Fitting a nanobody to the edge of SinR

The starting design is a 113-residue nanobody that lays its CDR2 alongside a strand of its target, the HTH-type transcriptional regulator SinR from Burkholderiales. Nothing here has been tested in a lab: the structures and the effect of every swap are computer predictions.

Target sequence: MRGALPLQLVEVQFLAGERVAYDTGARENEVWQQIWVIDGTIEVTLGNVAWRLDTGDCLAMRLDQPIGFHNPTPATARYLVGLVTLPFVAARRTP

Starting nanobody: DVQLQASGGGSVQAGGSLRLSCVASQNLDDFTEMGWYRQVPGSQRERVALINEDFILFAGSVEGRFTISRDNAKNSIYLQMNNLKPEDSAVYYCRAEDDEAYWGQGTQVTVSS

Computed backbone of the complex, before any changes:
Amino acid sequence: MRGALPLQLVEVQFLAGERVAYDTGARENEVWQQIWVIDGTIEVTLGNVAWRLDTGDCLAMRLDQPIGFHNPTPATARYLVGLVTLPFVAARRTP
Amino acid sequence: DVQLQASGGGSVQAGGSLRLSCVASQNLDDFTEMGWYRQVPGSQRERVALINEDFILFAGSVEGRFTISRDNAKNSIYLQMNNLKPEDSAVYYCRAEDDEAYWGQGTQVTVSS
């Protein structure tokens, strides 16, 4: 469990109006992503569901569907992204 | 016909805790999401916390102080509210959504300083 860091954190500066999308693909490992909005507003899409996150909001989600980010405002947004992969914890044999 | 019954409100002093419960009339897996909203007189209802099997969302004003959980066997969701502040005083509403939105009756939370 302690050989590699289980949590990776990245701060993102997201320019006004920008859109990005990631195809997460099929995964056998359980991956969770947490997003904390430091400043501004972002829209996050997971599959067909979308949320608007304002400063301070936090979203934790299972990363098994395409994810999209959009800054719908005229100002730069900043957010923190954390990723947790559970291969060494989720070496479970039951579904 | 979906029914949601919220309970657990009350009065506490700042720093205290309360646990809200919401019981649905049907299996929670029938909903795309469930959660809690709150409203102070004269304001719009604001999102507090949402949950389904794939995500949990918290408003920034409660993050780190509130937790949300599901118990499918009891058709219930819960909101554990810790370190309560006077600004948490509101009527709390349980909400569930499929193709439509369903609301429970409110339960009053009052936090005195």

Residues are numbered sequentially along each chain, not by an antibody scheme. The binder's Asp54, Ile56 and Phe58 pair backbone to backbone with the target's Arg62, Ala60 and Cys58. Between them, binder Phe55 and Leu57 rest on a hydrophobic patch around target Trp51. From the framework, binder Arg47 forms a salt bridge with target Asp57. Each variant is built on, and compared with, the best design so far, the incumbent.

Problem: What happens with proline in place of binder Asp54, arginine in place of Phe55 and isoleucine in place of Leu57? The aspartate pairs and forms a salt bridge with target Arg62, while the other two cover target Trp51 and Leu59.

Solution: The modelled interface deteriorates sharply, and no reliable pose emerges. Proline lacks a backbone NH for strand pairing and arginine brings charge to a greasy patch, but the blame cannot be divided.

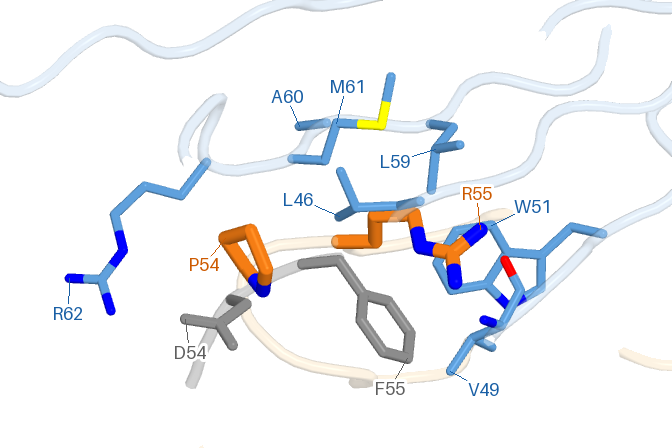
Arg55 and Pro54, laid onto the earlier pose near target Trp51, Met61 and Arg62, with old side chains gray, new ones orange and target residues blue. Only one of the repeated predictions is pictured each time, with dashes for its possible hydrogen bonds; the description keeps to bonds found in a majority of the models.

Problem: How does glutamate fare in place of binder Ile56, whose backbone bonds to target Ala60?

Solution: The prediction hardly moves, and the incumbent stays. Glutamate keeps the same bond, suggesting that the backbone does the work here.

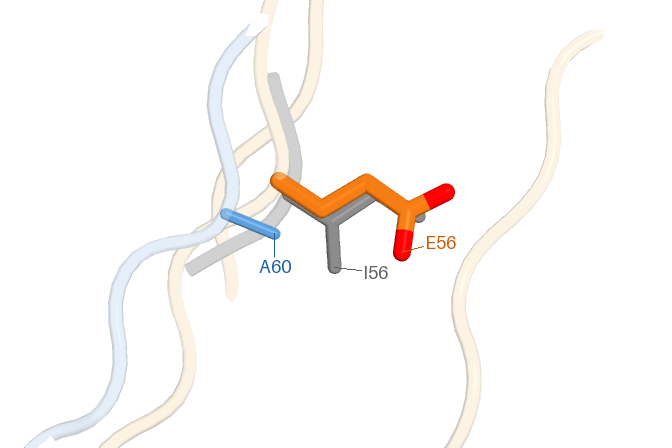
Glutamate in place of Ile56, beside target Ala60.

Problem: What about serine in place of binder Asp54, which bridges to target Arg62 but also lies near the negative target Asp64?

Solution: The modelled interface improves, and this variant becomes the incumbent. Serine keeps the backbone pairing and hydrogen bonds to target Asp64 and Gln65. Trading charge repulsion for a small polar group seems worth the lost salt bridge.

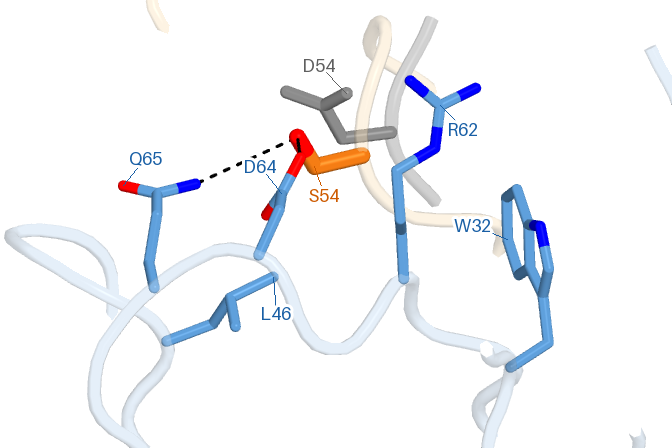
Serine in place of Asp54, with target Arg62, Asp64 and Gln65.

Problem: What does phenylalanine do in place of binder Leu57, which sits against target Trp51, Leu53 and Leu59?

Solution: The swap is expected to hurt and is dropped. The ring touches target Asp57 instead of Leu59. Binder Leu50 gains contact with target Trp51, while binder Glu33 loses a hydrogen bond to it. Perhaps the ring fits poorly among its present neighbours.

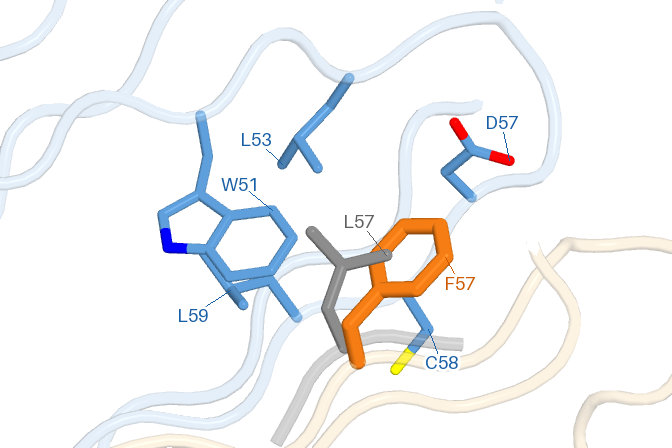
Phenylalanine in place of Leu57, with target Trp51, Leu53, Asp57 and Leu59.

Problem: How does threonine compare in place of binder Ser54, which hydrogen bonds to target Arg62, Asp64 and Gln65?

Solution: The modelled interface deteriorates, so serine stays. Threonine still pairs with Arg62 and leans against it, but the Asp64 and Gln65 bonds vanish, as does binder Glu33's bond. Its extra methyl may misalign the hydroxyl.

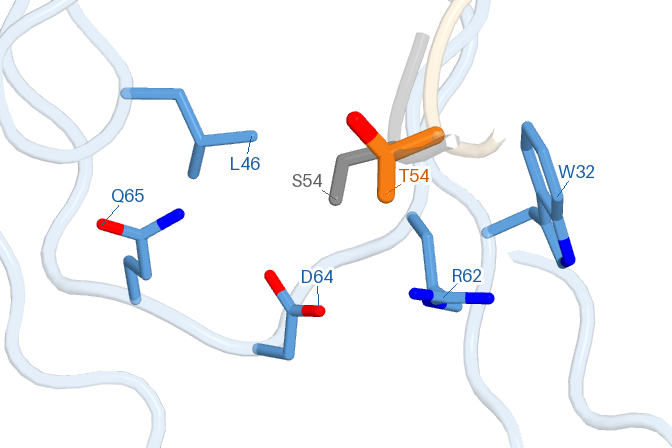
Threonine in place of Ser54, with target Arg62, Asp64 and Gln65.

Problem: What follows from tyrosine in place of binder Ile51, arginine in place of Ser54 and leucine in place of Ala59? Ile51 has no lasting target contact, Ser54 bonds around target Asp64, and Ala59 grazes target Gly56 and Asp57.

Solution: This set is expected to hurt badly and is discarded. Arg54 gains a salt bridge with target Asp64, but Tyr51 and Leu59 add no contacts, and binder Glu33's bond goes. Added bulk may be the trouble, though no swap is isolated.

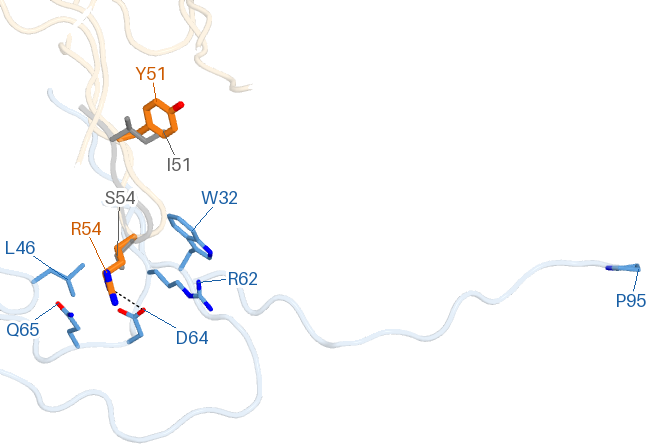
Arg54 and Tyr51 in the binder, with target Arg62, Asp64 and Gln65.

Problem: Does valine in place of binder Met34 matter, given that this CDR1 residue has no steady contact with the target?

Solution: The modelled interface improves, and Val34 is carried forward. Valine makes no steady contact either, so the contacts leave the gain unexplained.

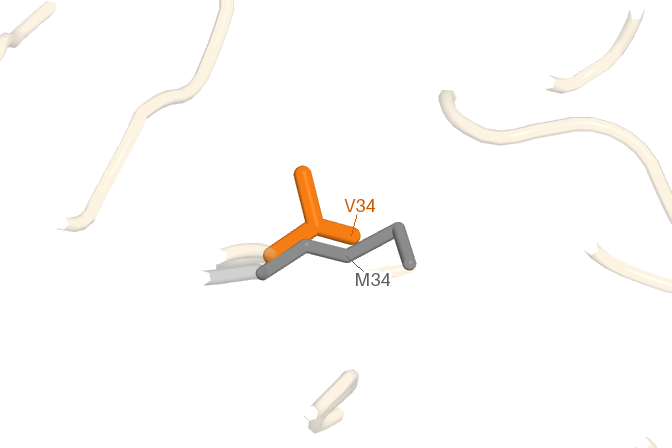
Valine in place of Met34, with no target residue close enough to draw.

Problem: What comes of isoleucine in place of binder Phe58, the backbone partner of target Cys58?

Solution: The result is level with the incumbent, which stays. The pairing survives, although binder Glu63 slips off target Cys58. The ring appears dispensable.

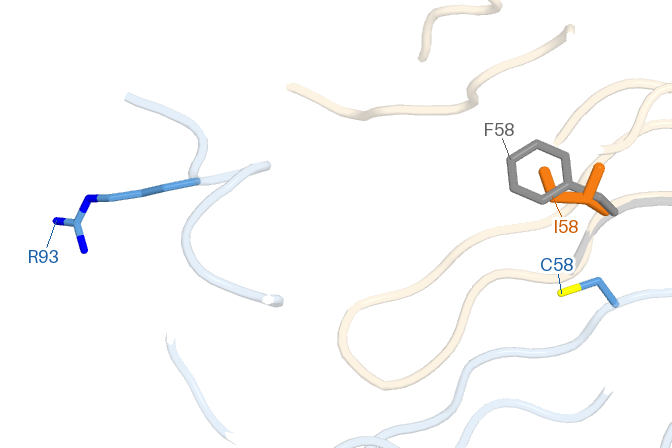
Isoleucine in place of Phe58, near target Cys58 and Arg93.

Problem: How about leucine in place of both binder Phe55 and Ile56, with valine in place of Phe58? Phe55 covers target Trp51, Leu59 and Met61, and the others pair with the target's backbone.

Solution: Together they are expected to hurt, and none is kept. The backbone bonds hold, but Leu55 misses target Met61. That is a plausible cause, though the other swaps may contribute.

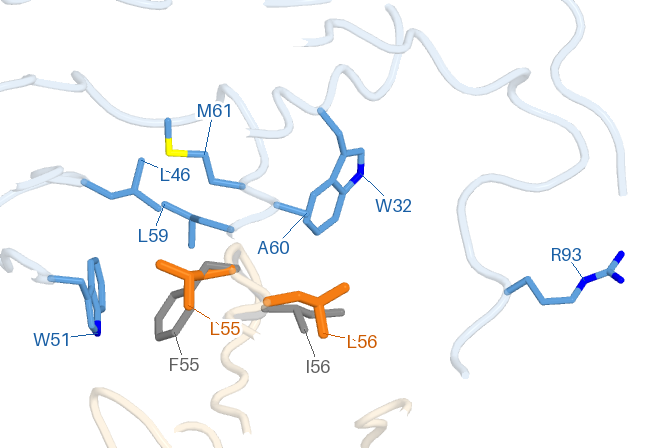
Leu55 and Leu56 in the binder, with target Trp51, Leu59, Ala60 and Met61.

Problem: With Val34 now present, what does phenylalanine do in place of binder Leu57, still on target Trp51, Leu53 and Leu59?

Solution: The modelled interface deteriorates steeply, and leucine stays. The earlier contact shifts recur, and binder Ser54 also loses its bond to target Asp64. The ring may be unsettling the strand around it.

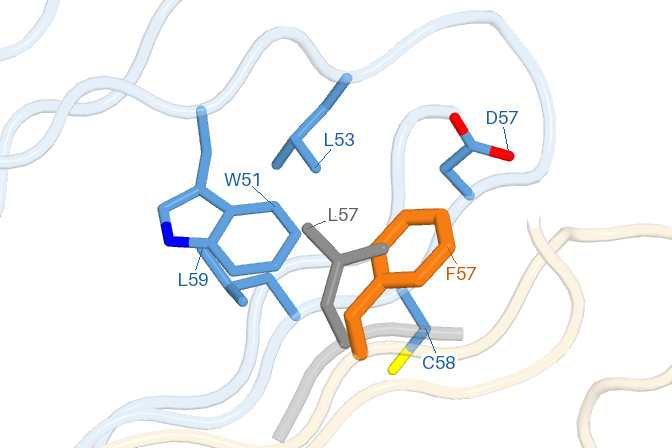
Phenylalanine in place of Leu57, beside target Trp51, Leu53, Asp57 and Leu59.

Problem: What results from tyrosine in place of both binder Ile51 and Phe55, plus valine in place of Ala59? Of these, only Phe55 makes substantial contact, on the target's Trp51 patch.

Solution: The combination is expected to hurt and is set aside. Tyr55 reaches target Val49 but leaves Leu59, and binder Glu33's bond disappears. Tyr51 and Val59 gain nothing. Crowding is possible, but the culprit is uncertain.

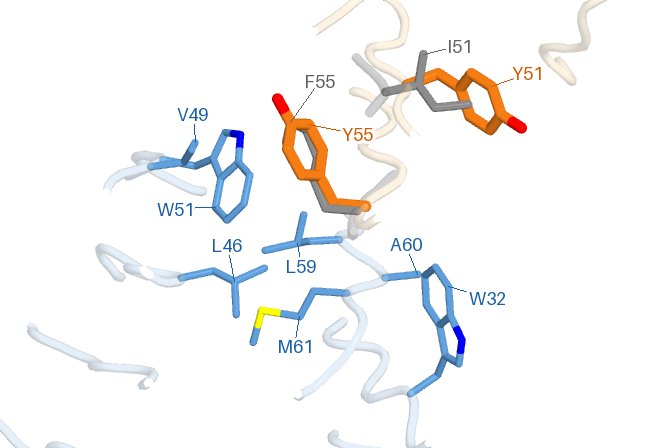
Tyr55 and Tyr51 in the binder, with target Val49, Trp51, Leu59 and Met61.

Problem: What about alanine in place of binder Phe55, phenylalanine in place of Leu57 and lysine in place of Glu97? The first two share target Trp51 and Leu59, while Glu97, in CDR3, has no steady contact.

Solution: The modelled interface improves, and all three swaps enter the incumbent. Ala55 touches target Trp51 and Met61, and Phe57 touches Trp51, Leu53 and Asp57. Binder Leu50 and Asn52 close onto Trp51, and binder Arg47 adds a salt bridge to target Asp54. Binder Glu33 and Ser54 lose their bonds to Trp51 and Asp64, so neither bond looks essential. Shrinking position 55 may let the ring at 57 settle, although Lys97, still without contacts, could contribute.

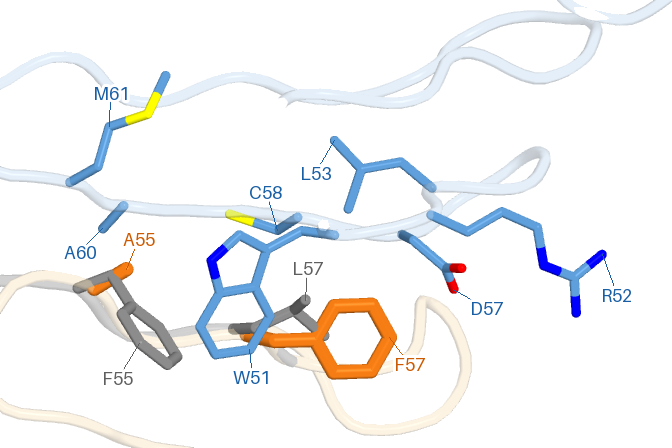
Ala55 and Phe57 in the binder, with target Trp51, Leu53, Asp57 and Met61.

Problem: What happens with serine in place of binder Leu50, aspartate in place of Ala55 and phenylalanine in place of Ile56? Leu50 and Ala55 touch target Trp51, and Ile56 pairs with target Ala60.

Solution: A large deterioration leaves no trustworthy pose, and the incumbent stands. Polar groups on the hydrophobic patch are likely suspects, though none is tested alone.

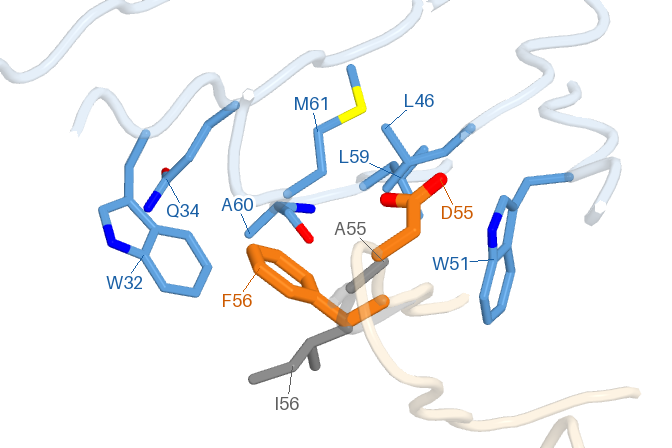
Phe56 and Asp55, laid onto the earlier pose near target Trp51, Ala60 and Met61.

Problem: Now that position 55 is alanine, how does leucine fare in place of binder Phe57, which contacts target Trp51, Leu53 and Asp57?

Solution: Reverting is expected to hurt, so phenylalanine stays. Leucine regains target Leu59 and binder Gly60 pairs with target Gly56, but binder Arg47 loses its bridge to target Asp54. The preference at 57 has flipped, probably because of its smaller neighbour.

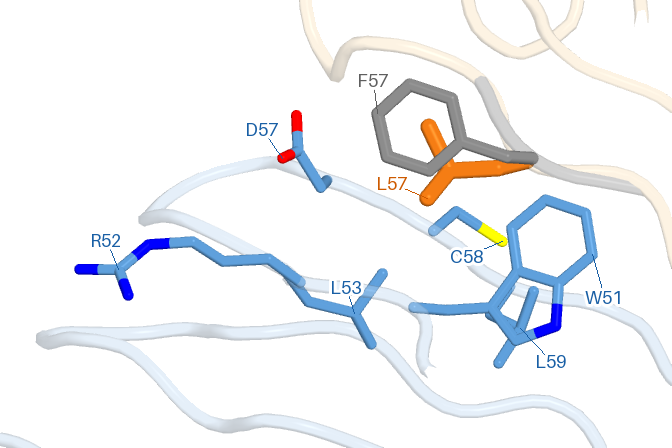
Leucine in place of Phe57, with target Trp51, Leu53, Asp57 and Leu59.

Problem: What does arginine do in place of binder Phe58, which pairs with target Cys58?

Solution: Little changes, and the swap is not kept. The backbone bond persists, apparently indifferent to the charge.

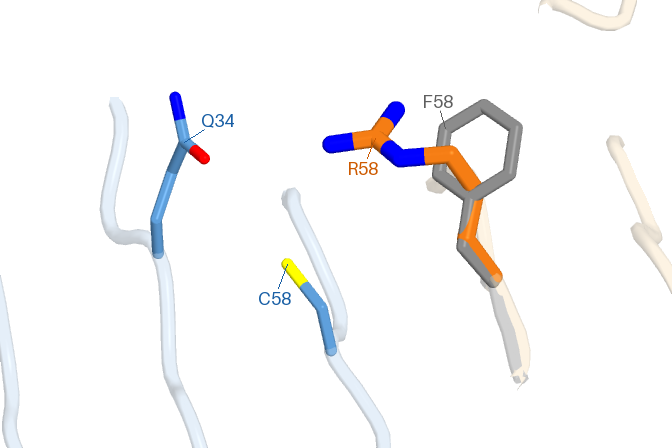
Arginine in place of Phe58, near target Gln34 and Cys58.

Problem: How about phenylalanine in place of binder Glu33, which now only brushes target Trp51?

Solution: The prediction holds steady, as does the incumbent. The ring also just brushes Trp51. Binder Thr32 gains contact with target Val49 and binder Gly60 pairs with target Gly56, without evident benefit.

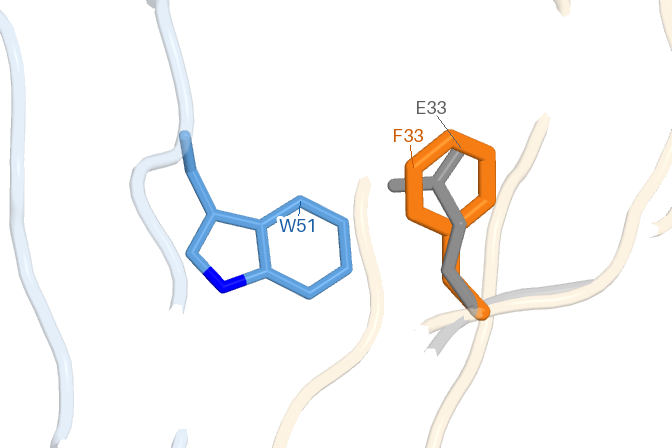
Phenylalanine in place of Glu33, beside target Trp51.

Problem: What follows from serine in place of binder Ala101, a CDR3 residue with no lasting target contact?

Solution: It makes no real difference, and alanine stays. Serine likewise stays clear of the target.

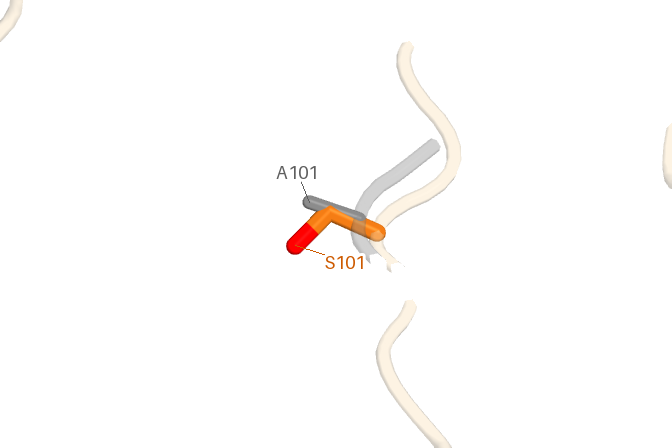
Serine in place of Ala101, with no target residue near enough to show.

Problem: And tyrosine in place of binder Phe58, opposite target Cys58?

Solution: The modelled interface is about the same, so phenylalanine remains. Again the backbone bond holds, and the side chain seems to matter little.

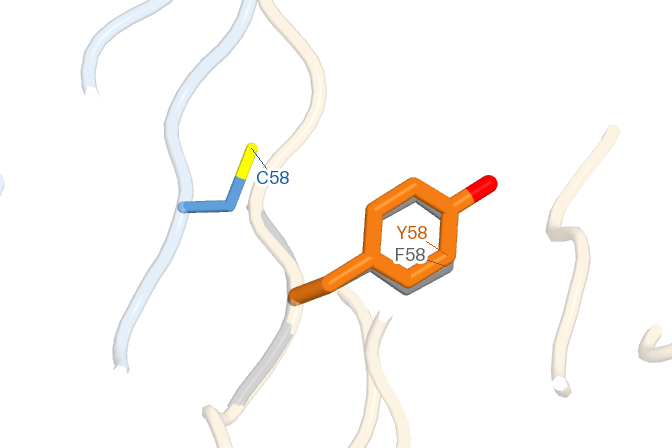
Tyrosine in place of Phe58, beside target Cys58.

Problem: What does isoleucine do in place of binder Phe57, on target Trp51, Leu53 and Asp57?

Solution: It is expected to hurt greatly and is rejected. Isoleucine reaches target Leu59, binder Glu33 regains its bond, and binder Gly60 trades target Asp57 for Gly56. However, binder Leu50 leaves target Trp51 and binder Arg47 loses target Asp54. The short, branched side chain probably cannot support the arrangement the ring allows.

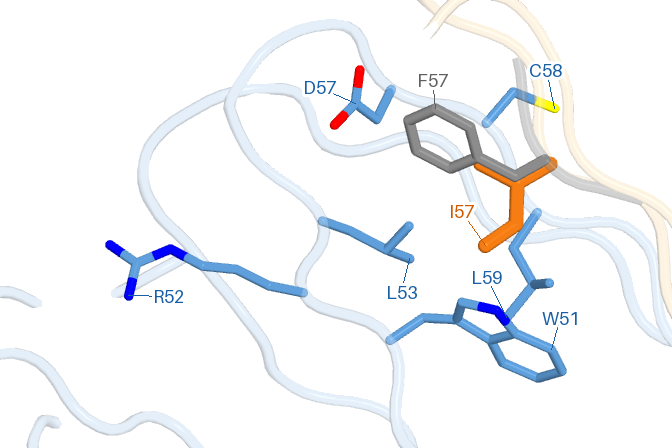
Isoleucine in place of Phe57, with target Trp51, Leu53, Asp57 and Leu59.

The best design overall carries Val34, Ser54, Ala55, Phe57 and Lys97. Its modelled interface is confidently predicted and far better than the starting one.

Final nanobody: DVQLQASGGGSVQAGGSLRLSCVASQNLDDFTEVGWYRQVPGSQRERVALINESAIFFAGSVEGRFTISRDNAKNSIYLQMNNLKPEDSAVYYCRAKDDEAYWGQGTQVTVSS

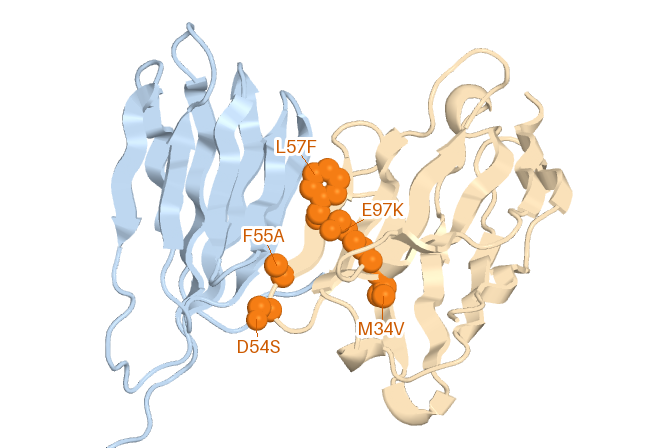
The final complex, target pale blue and binder pale orange, with side chains changed from the start as orange spheres.

The predictions favor a binder that extends the target's sheet, pairing positions 54, 56 and 58 with target Arg62, Ala60 and Cys58. Side chains at 56 and 58 are tolerant, even of the charges tried singly. Position 54 does best with a small, neutral serine facing target Asp64 and Gln65, and worse with aspartate or threonine.

The hydrophobic centre is target Trp51, surrounded by binder Leu50, Asn52, Ala55 and Phe57, with binder Arg47 bridging to target Asp54 and Asp57 nearby. Positions 55 and 57 are best chosen together: leucine is favored at 57 beside Phe55, but phenylalanine in the design with Ala55 and Lys97. Valine at 34 is predicted to help without steady contact. The predictions argue against isoleucine at 57 and, on the weaker evidence of combined swaps, against charge at 55, serine at 50, proline or arginine at 54, and extra bulk at 51 and 59.